# Side-chain changes in a minibinder against an F420-dependent oxidoreductase

A tryptophan on a β-strand, with a lysine and an arginine nearby in sequence, marked the binding site on the target, a TIGR03668 family PPOX class F420-dependent oxidoreductase. The binder was a 66-residue miniprotein that faced this site with two helices and their connecting loop. All structures and binding outcomes described here were computed, not measured.

Target sequence: MNRAIVEFVSRQRIGHLATADMSGNPSVIPICFVLGKDQTVYTALDSKQKSVKVSNLKRVTNISENSTVSIVFDVYSEDWEELAYVILFGEASLIEDPVEQRQAEALLREKYTQYETFLEHNAPIIRIDVNRSKSWGSI

Starting binder sequence: HSFYSMLSPEEQLRFDTLIAAALVAKLRAEGAEDGDDDEEDARIFREAIVEAEAELRREIRDSEGS

Modelled complex:
Amino acid sequence: MNRAIVEFVSRQRIGHLATADMSGNPSVIPICFVLGKDQTVYTALDSKQKSVKVSNLKRVTNISENSTVSIVFDVYSEDWEELAYVILFGEASLIEDPVEQRQAEALLREKYTQYETFLEHNAPIIRIDVNRSKSWGSI
Amino acid sequence: HSFYSMLSPEEQLRFDTLIAAALVAKLRAEGAEDGDDDEEDARIFREAIVEAEAELRREIRDSEGS
């Protein structure tokens, strides 16, 4: 990722994670995220409602079937001269290393104070290894 | 476009999500994920926005039961 893309993404609080099943059918959801080191993105499977099973989320099922993902960062504006976007492409996996898990949790809690309430300890965290980026517009 | 400004914050987030979904699908379908053609990317993005608005309007009408 070049510096302009990193700075644009760092200014965002919401991204849109695109995952796909084995047939390539996409699922796109909004996520909270944080940039890690070495072109890494972390996003947690947070729990806002106890009645929703986190392990059955479409994004987790899609990643196990097809680890290729993308993250869209766009700022919609009614002034279309200001439209821009960034897309990050990468490979997704669930964190298995406890040291990395704690580091990723710390980064997420630093960025999102709401996670004191809405992110359980040891909540599953998706790691995305970014290998390509695309931008359009004046970022 | 006064449409976006009249949406609730939840509807604005849904709109943004629908835009992202349409954009990803269109870039893939047209083989433009690796492209650097600014005019083509602009057209694709505008089309994604138009599709997202149509879908959001459908979702809103369905939820109102009209």
């Amino acid at each position: 990722m070049n510096r302009a893309i990193v700075e644009f993404v760092s200014r965002q609080r919401i991204g849109h994670l695109a995952t796909a099943d084995m047939s390539g059918n996409p699922s796109v959801i909004p996520i909270c995220f944080v940039l890690g080191k070495d072109q890494t993105v972390y996003t947690a499977l947070d729990s806002k409602q106890k009645s929703v099973k986190v392990s059955n989320l479409k994004r987790v099922t899609n990643i196990s079937e097809n680890s290729t993902v993308s993250i869209v960062f766009d700022v919609y504006s009614e002034d279309w001269e200001e439209l821009a976007y960034v897309i990050l492409f990468g490979e997704a996996s669930l964190i298995e290393d406890p040291v990395e898990q704690r580091q990723a949790e710390a980064l997420l809690r630093e960025k999102y104070t709401q996670y004191e309430t809405f992110l359980e300890h040891n909540a599953p965290i998706i790691r995305i290894d970014v290998n390509r980026s695309k931008s359009w517009g004046s970022i | 476009h006064s449409f976006y400004s009249m949406l609730s914050p939840e509807e604005q987030l849904r709109f943004d999500t629908l835009i992202a979904a349409a954009l990803v699908a269109k870039l893939r379908a047209e083989g433009a994920e690796d492209g650097d053609d600014d005019e083509e990317d602009a057209r694709i993005f505008r089309e994604a926005i138009v599709e997202a608005e149509a879908e959001l309007r459908r979702e809103i009408r369905d939820s109102e039961g009209s």

Each design was made from, and compared with, the best binder up to that point, termed the parent.

## Design 1: L27M/D38S

With L27M/D38S in place, the binder was predicted to bind worse. In its first helix, Met27 kept the leucine's contact with target Lys134 and also reached Tyr85 and Ile87. In its second, Ser38 lost the aspartate's packing and backbone hydrogen bond with target Trp136. New hydrogen bonds formed elsewhere, but the binder's connecting loop gave up contacts with target Phe89, Arg132 and Lys134. Neither change could be blamed alone, and both were discarded.

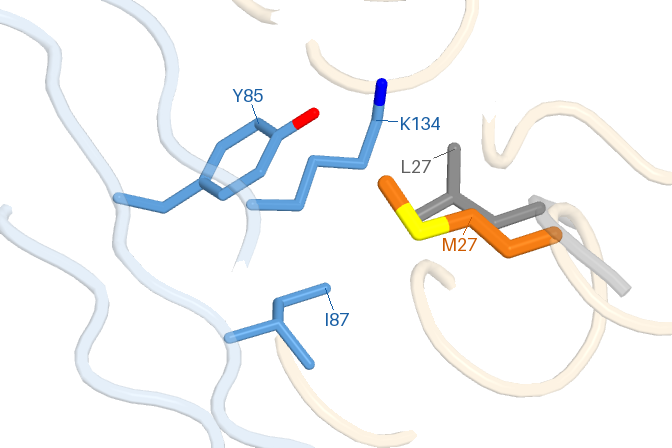
L27M beside target Tyr85, Ile87 and Lys134, with the old side chain in gray, the new one in orange and target residues in blue. Only one of the repeated predictions is pictured each time, with dashes for its possible hydrogen bonds; the discussion ignores those that don't recur across predictions.

## Design 2: L27D

The binder was altered by L27D, and its predicted grip loosened. Asp27 formed a salt bridge with target Lys134 and touched Phe89. However, binder Ala32 lost its backbone hydrogen bond to that lysine, and binder Leu23 and Glu33 left target Ile87 and Phe89, respectively. The new charge pair apparently did not repay these losses, and Leu27 was retained.

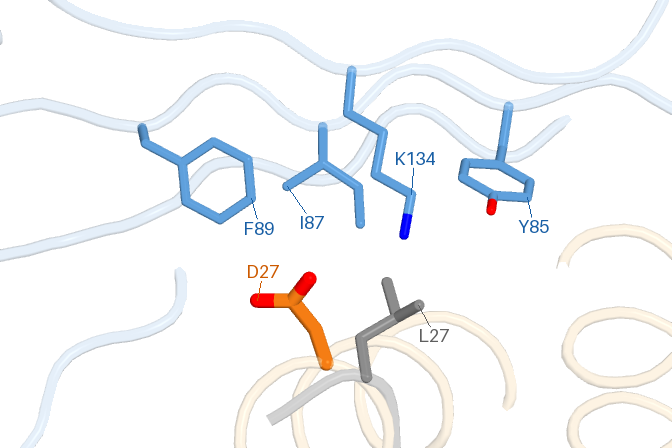
L27D with target Tyr85, Ile87, Phe89 and Lys134.

## Design 3: E33G

The E33G variant showed reduced binding in the prediction. In the binder's loop, Glu33 had rested against target Phe89 and made a backbone hydrogen bond to Arg132, whereas glycine held no stable contact. Binder Leu27 and Ala32 also lost their contacts with target Lys134. Removing the side chain probably cost both packing surface and loop rigidity. The parent was kept.

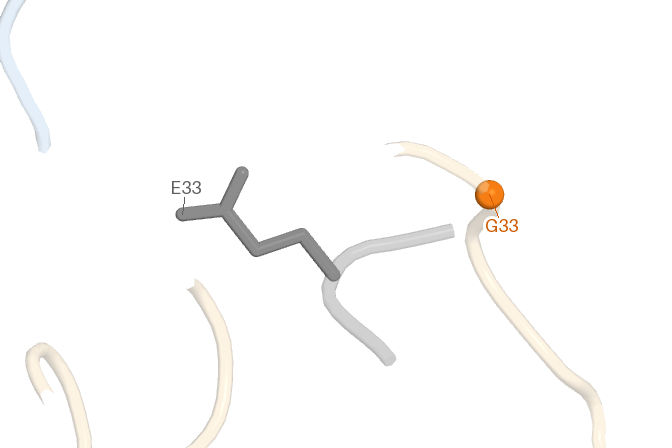
E33G, with the old binder laid onto the new pose and no target residue near enough to draw.

## Design 4: S5H

When S5H was made, the binder was expected to bind about equally well. Ser5, near the binder's amino terminus, had no lasting contact with the target, and histidine only grazed target Glu78. The change was not carried forward.

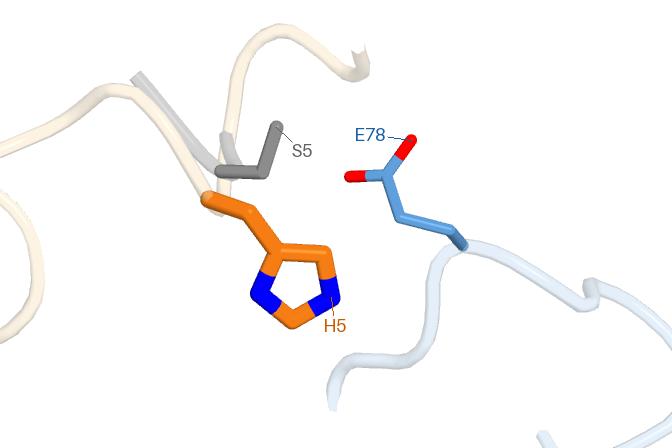
S5H near target Glu78.

## Design 5: T17L/I49Q

For T17L/I49Q, the computed effect on binding was a large decrease. In the parent, Thr17 of the first helix hydrogen-bonded to target His16, while Ile49 of the second lay against target Tyr76, Trp80 and Leu83. The variant could not be placed reliably on the target, so its contacts were unknown. Losing a hydroxyl at one site or putting a polar amide into a hydrophobic patch at the other could each have contributed. Both changes were rejected.

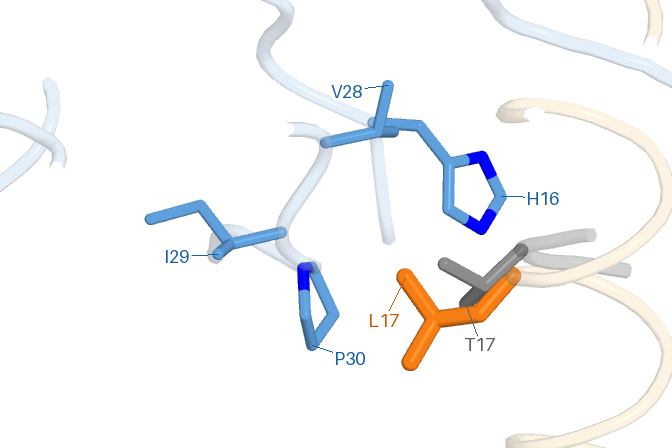
T17L with target His16, Val28, Ile29 and Pro30.

## Design 6: E33M/A42G

With E33M/A42G in place, the binder was predicted to bind better. Met33 preserved the loop's packing against target Phe89 and its backbone hydrogen bond to Arg132, and an uncharged, flexible side chain plausibly suited the aromatic ring better than glutamate did. In the second helix, Gly42 largely gave up the alanine's contact with target Trp136, while binder Asp38 gained a hydrogen bond to that tryptophan.

A close approach of like charges between binder Asp16 and target Asp74 also disappeared, as did some packing by the first helix. The contributions of the two changes could not be separated, and the double variant became the parent.

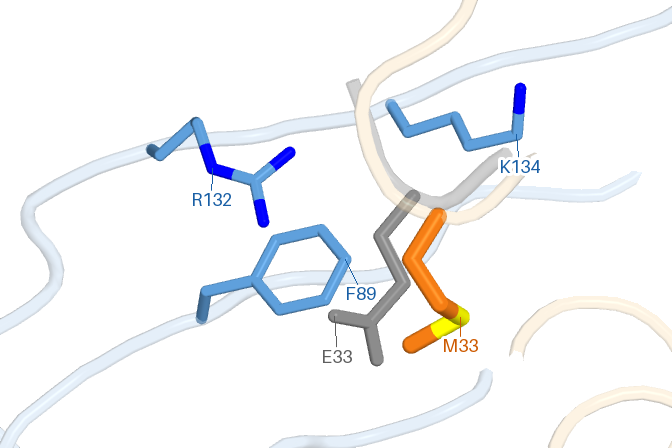
E33M with target Phe89, Arg132 and Lys134.

## Design 7: G35A

The new parent was altered by G35A, which left its modelled grip about as it was. This loop position hydrogen-bonded to target Lys134 through the backbone with either residue, so the added methyl group seemed to matter little. Gly35 was retained.

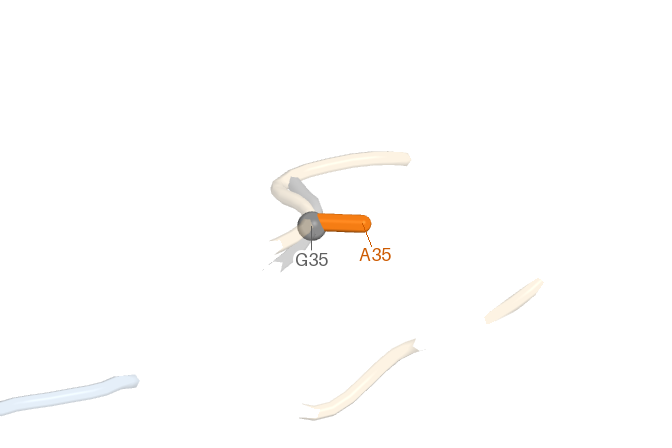
G35A, with no target residue close enough to be shown.

## Design 8: D38S

The D38S variant showed essentially unchanged predicted binding. Ser38 kept the backbone hydrogen bond to target Trp136 but lost the aspartate's additional bond to it. Binder Asp34 gained a hydrogen bond to target Lys134, and binder Asp36 and Asp37 bonded to target Ser135, which may have compensated. The change was not adopted.

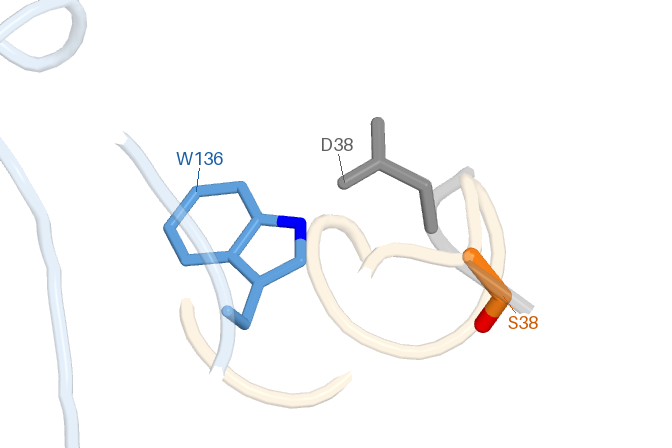
D38S beside target Trp136.

## Design 9: F3Y/M33Q

Once F3Y/M33Q was introduced, the binder was expected to bind worse. Binder residue 3 only brushed target Glu78 with either ring, although neighboring Ser2 lost its hydrogen bond to that glutamate. Gln33 kept the backbone bond to target Arg132 but no longer lay against Phe89. The same packing had been lost with E33G, which suggested that it mattered, but an effect of F3Y could not be excluded. The parent stood.

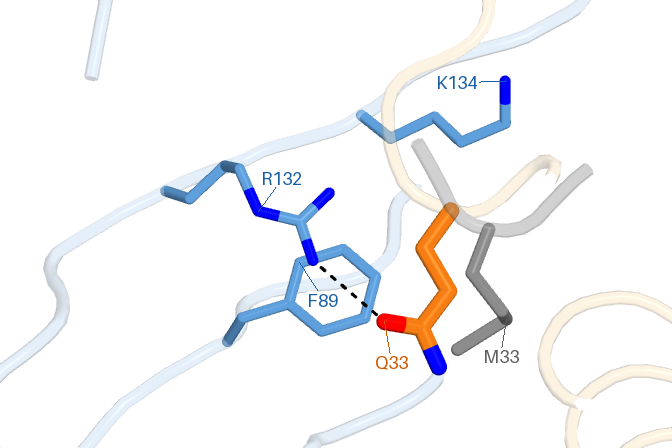
M33Q with target Phe89, Arg132 and Lys134.

## Design 10: T17H

For T17H, computed binding decreased. Binder Thr17 had both packed against and hydrogen-bonded to target His16. The larger histidine instead contacted target Val28 and Ile29 and bonded to the Val28 backbone. These contacts seemed a poor substitute for the close fit of a small hydroxyl-bearing residue, and Thr17 was kept.

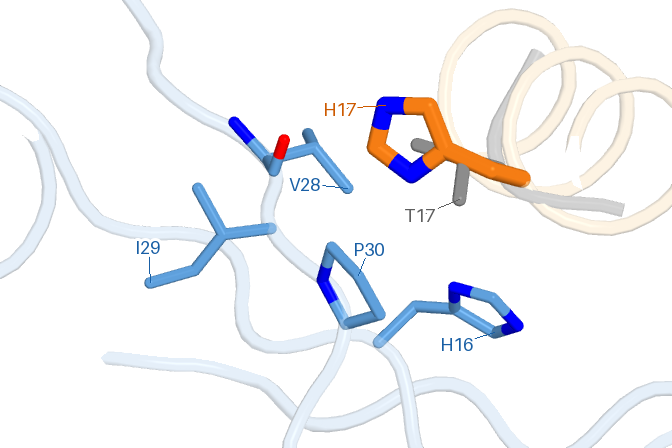
T17H with target His16, Val28, Ile29 and Pro30.

## Design 11: T17L/G35W

Carrying T17L/G35W, the binder was predicted to bind less well. Leu17 traded the threonine's hydrogen bonds with target His16 for nonpolar contact with Val28, Ile29 and Pro30. Trp35 simply maintained the loop's backbone bond to target Lys134, while binder Leu27 left that lysine and binder Asp38 lost a hydrogen bond to target Trp136. The shift at position 17 resembled that of T17H and was a likely cause, though the bulky Trp35 may have shared the blame. Neither change was retained.

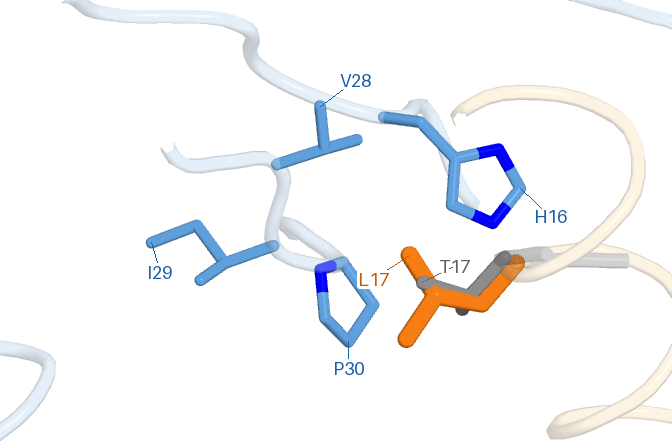
T17L beside target His16, Val28, Ile29 and Pro30.

## Design 12: R46K

The binder was altered by R46K, and its predicted hold stayed about the same. At this second-helix position, lysine lay against target Trp80 as arginine had. Either long, positively charged side chain appeared to suit the indole ring, and Arg46 remained.

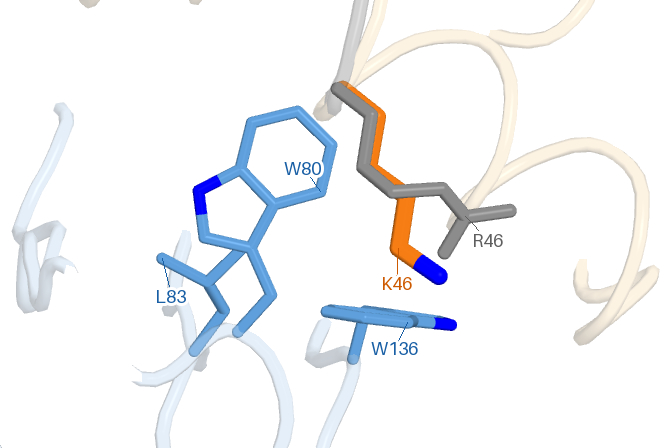
R46K with target Trp80, Leu83 and Trp136.

## Design 13: L27Y

The L27Y variant showed greatly reduced binding in the prediction. Tyr27 kept the contact with target Lys134, added packing against Tyr85 and Ile87, and hydrogen-bonded to Tyr85. Yet binder Ala32 and Met33 lost their backbone bonds to target Lys134 and Arg132, respectively. The Ala32 bond had also vanished in the designs bearing methionine or aspartate at position 27, suggesting that leucine let the adjacent loop seat in a way the replacements did not. The change was discarded.

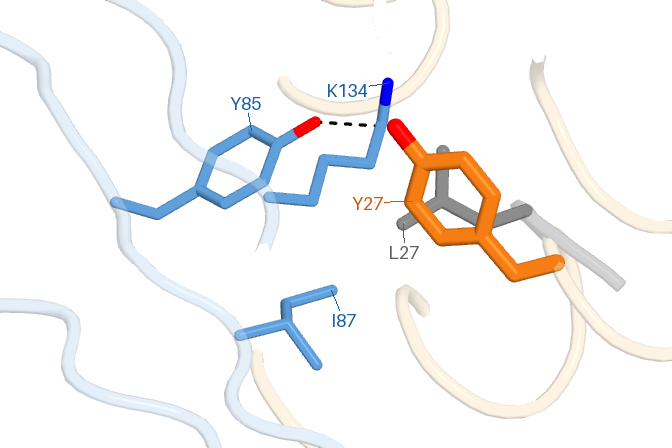
L27Y with target Tyr85, Ile87 and Lys134.

## Design 14: D36S/F45N

When D36S/F45N was made, the binder was expected to bind far worse. Asp36, in the parent's loop, had scarcely reached target Lys134, whereas Phe45, in the second helix, sat among target Asp74, Leu83, Tyr85 and Trp136. No dependable arrangement of the new complex emerged. Replacing a well-enclosed aromatic ring with a small polar amide was the likelier cause, although it was not tested alone. The parent was kept.

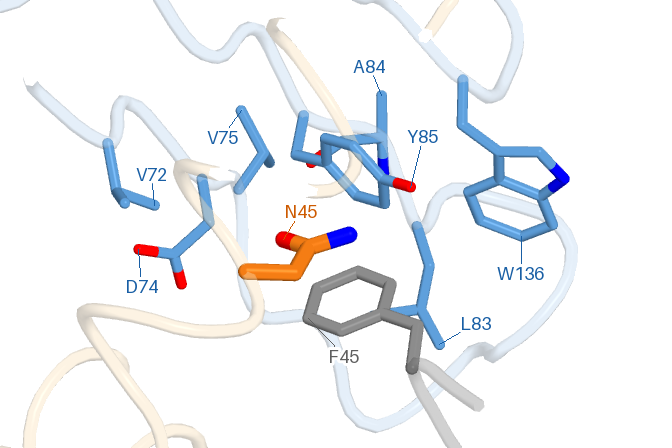
F45N, with the variant laid onto the earlier design's pose, among target Val72, Asp74, Val75, Leu83, Ala84, Tyr85 and Trp136.

## Design 15: D34E

For D34E, there was no appreciable difference in computed binding. Asp34 in the binder's loop had formed a salt bridge with target Arg132, which the longer glutamate hardly touched. Either the bridge contributed little or new packing by binder Ser2, Thr17 and Phe45 offset its loss. The change was not carried forward.

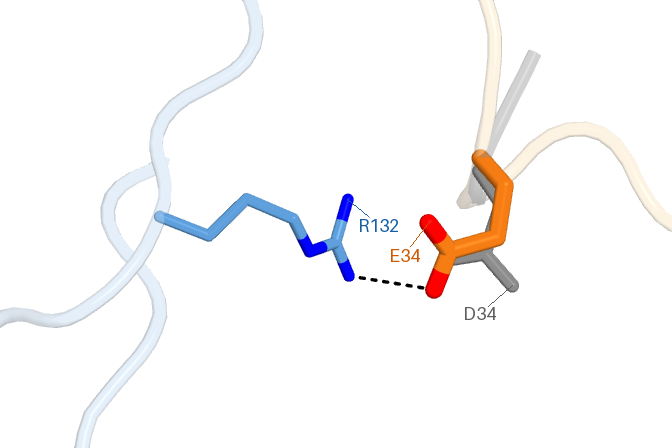
D34E near target Arg132.

## Design 16: A21V/G42W

With A21V/G42W in place, the binder was predicted to bind worse. In the first helix, Val21 touched target Val28 as alanine had. Trp42 reached target Trp80, Leu83 and Trp136, where glycine had made almost no contact, but binder Asp38 lost a hydrogen bond to target Trp136 and binder Tyr4 lost its backbone bond to target Glu78. Added bulk at either position may have shifted the binder. Both changes were dropped.

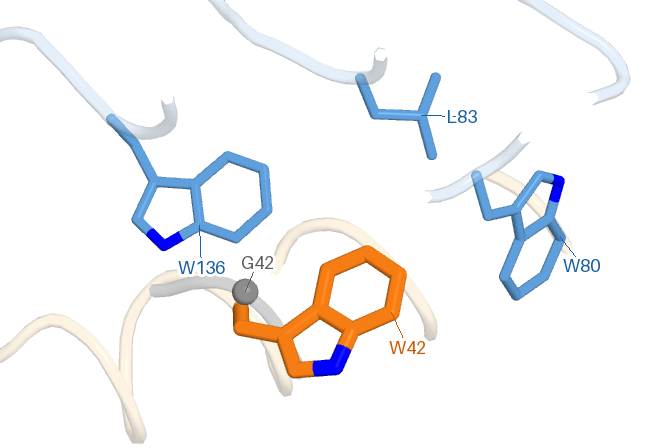
G42W with target Trp80, Leu83 and Trp136.

## Design 17: D16H

The binder was altered by D16H, and its predicted grip tightened. Asp16, in the first helix, had made only glancing contact with target His16, Asp74 and Tyr76, and in several earlier designs its negative charge had lain close to that of Asp74. The new histidine hydrogen-bonded to target Asp74 and packed against both it and Tyr76. Binder Phe45 also regained contact with target Ala84. The gain probably came from turning a potential repulsion into a complementary pairing, and this design became the parent.

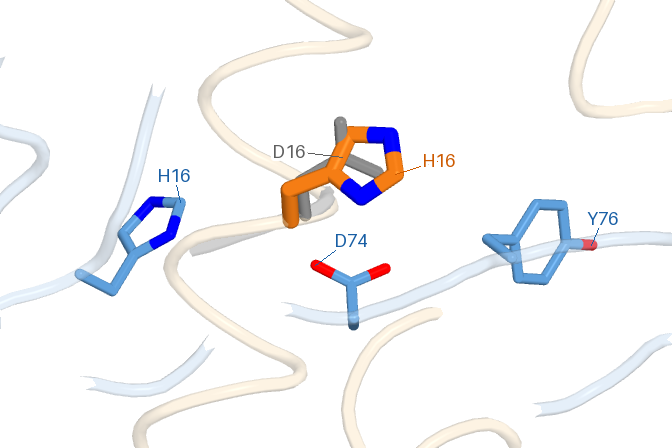
Binder change D16H with target His16, Asp74 and Tyr76.

## Design 18: D34E/G35S

The D34E/G35S variant showed about the same predicted binding as its parent. This time Glu34 preserved the salt bridge with target Arg132 and also packed against it, while Ser35 kept the backbone bond to target Lys134. The loop thus held the same partners, and neither change was adopted.

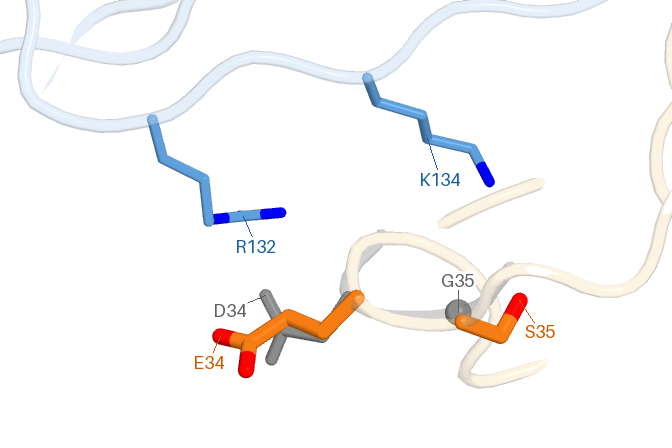
D34E/G35S with target Arg132 and Lys134.

## The final binder and the target's preferences

The best binder was design 17, which carried D16H/E33M/A42G. It was predicted to bind far better than the starting sequence, and its interface was modelled with confidence.

Final binder sequence: HSFYSMLSPEEQLRFHTLIAAALVAKLRAEGAMDGDDDEEDGRIFREAIVEAEAELRREIRDSEGS

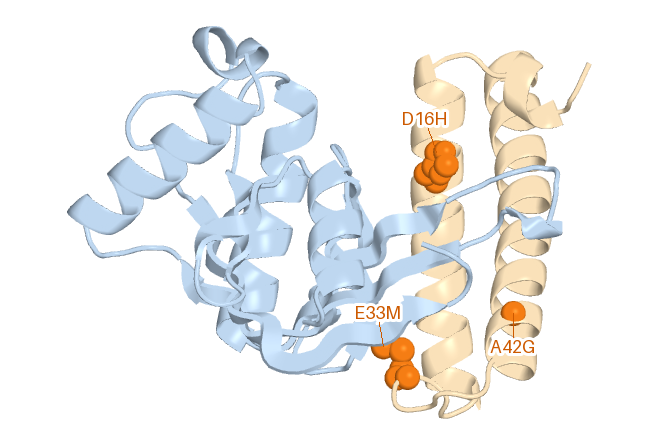
The final complex, with the target in pale blue, the binder in pale orange and the side chains that differ from the start as orange spheres.

In the binder's first helix, the predictions favored histidine over aspartate at position 16, opposite target Asp74, and a small, hydrogen-bonding threonine at 17, against target His16. At 27 they favored leucine over the longer, charged or aromatic alternatives tried. In the loop, they favored a side chain at 33 able to lie against target Phe89, as methionine did, together with intact backbone bonds to target Arg132 and Lys134.

In the second helix, they favored hydrophobic Phe45 and Ile49 against the target surface formed by Tyr76, Leu83, Tyr85 and Trp136, and a small residue at 42, although this evidence came from paired changes. Binder positions 5, 34, 35, 38 and 46 tolerated modest changes without predicted gain. The predictions disfavored designs with polar amides at 45 or 49, larger residues at 17, or new side-chain contacts won at the expense of the loop's existing backbone hydrogen bonds.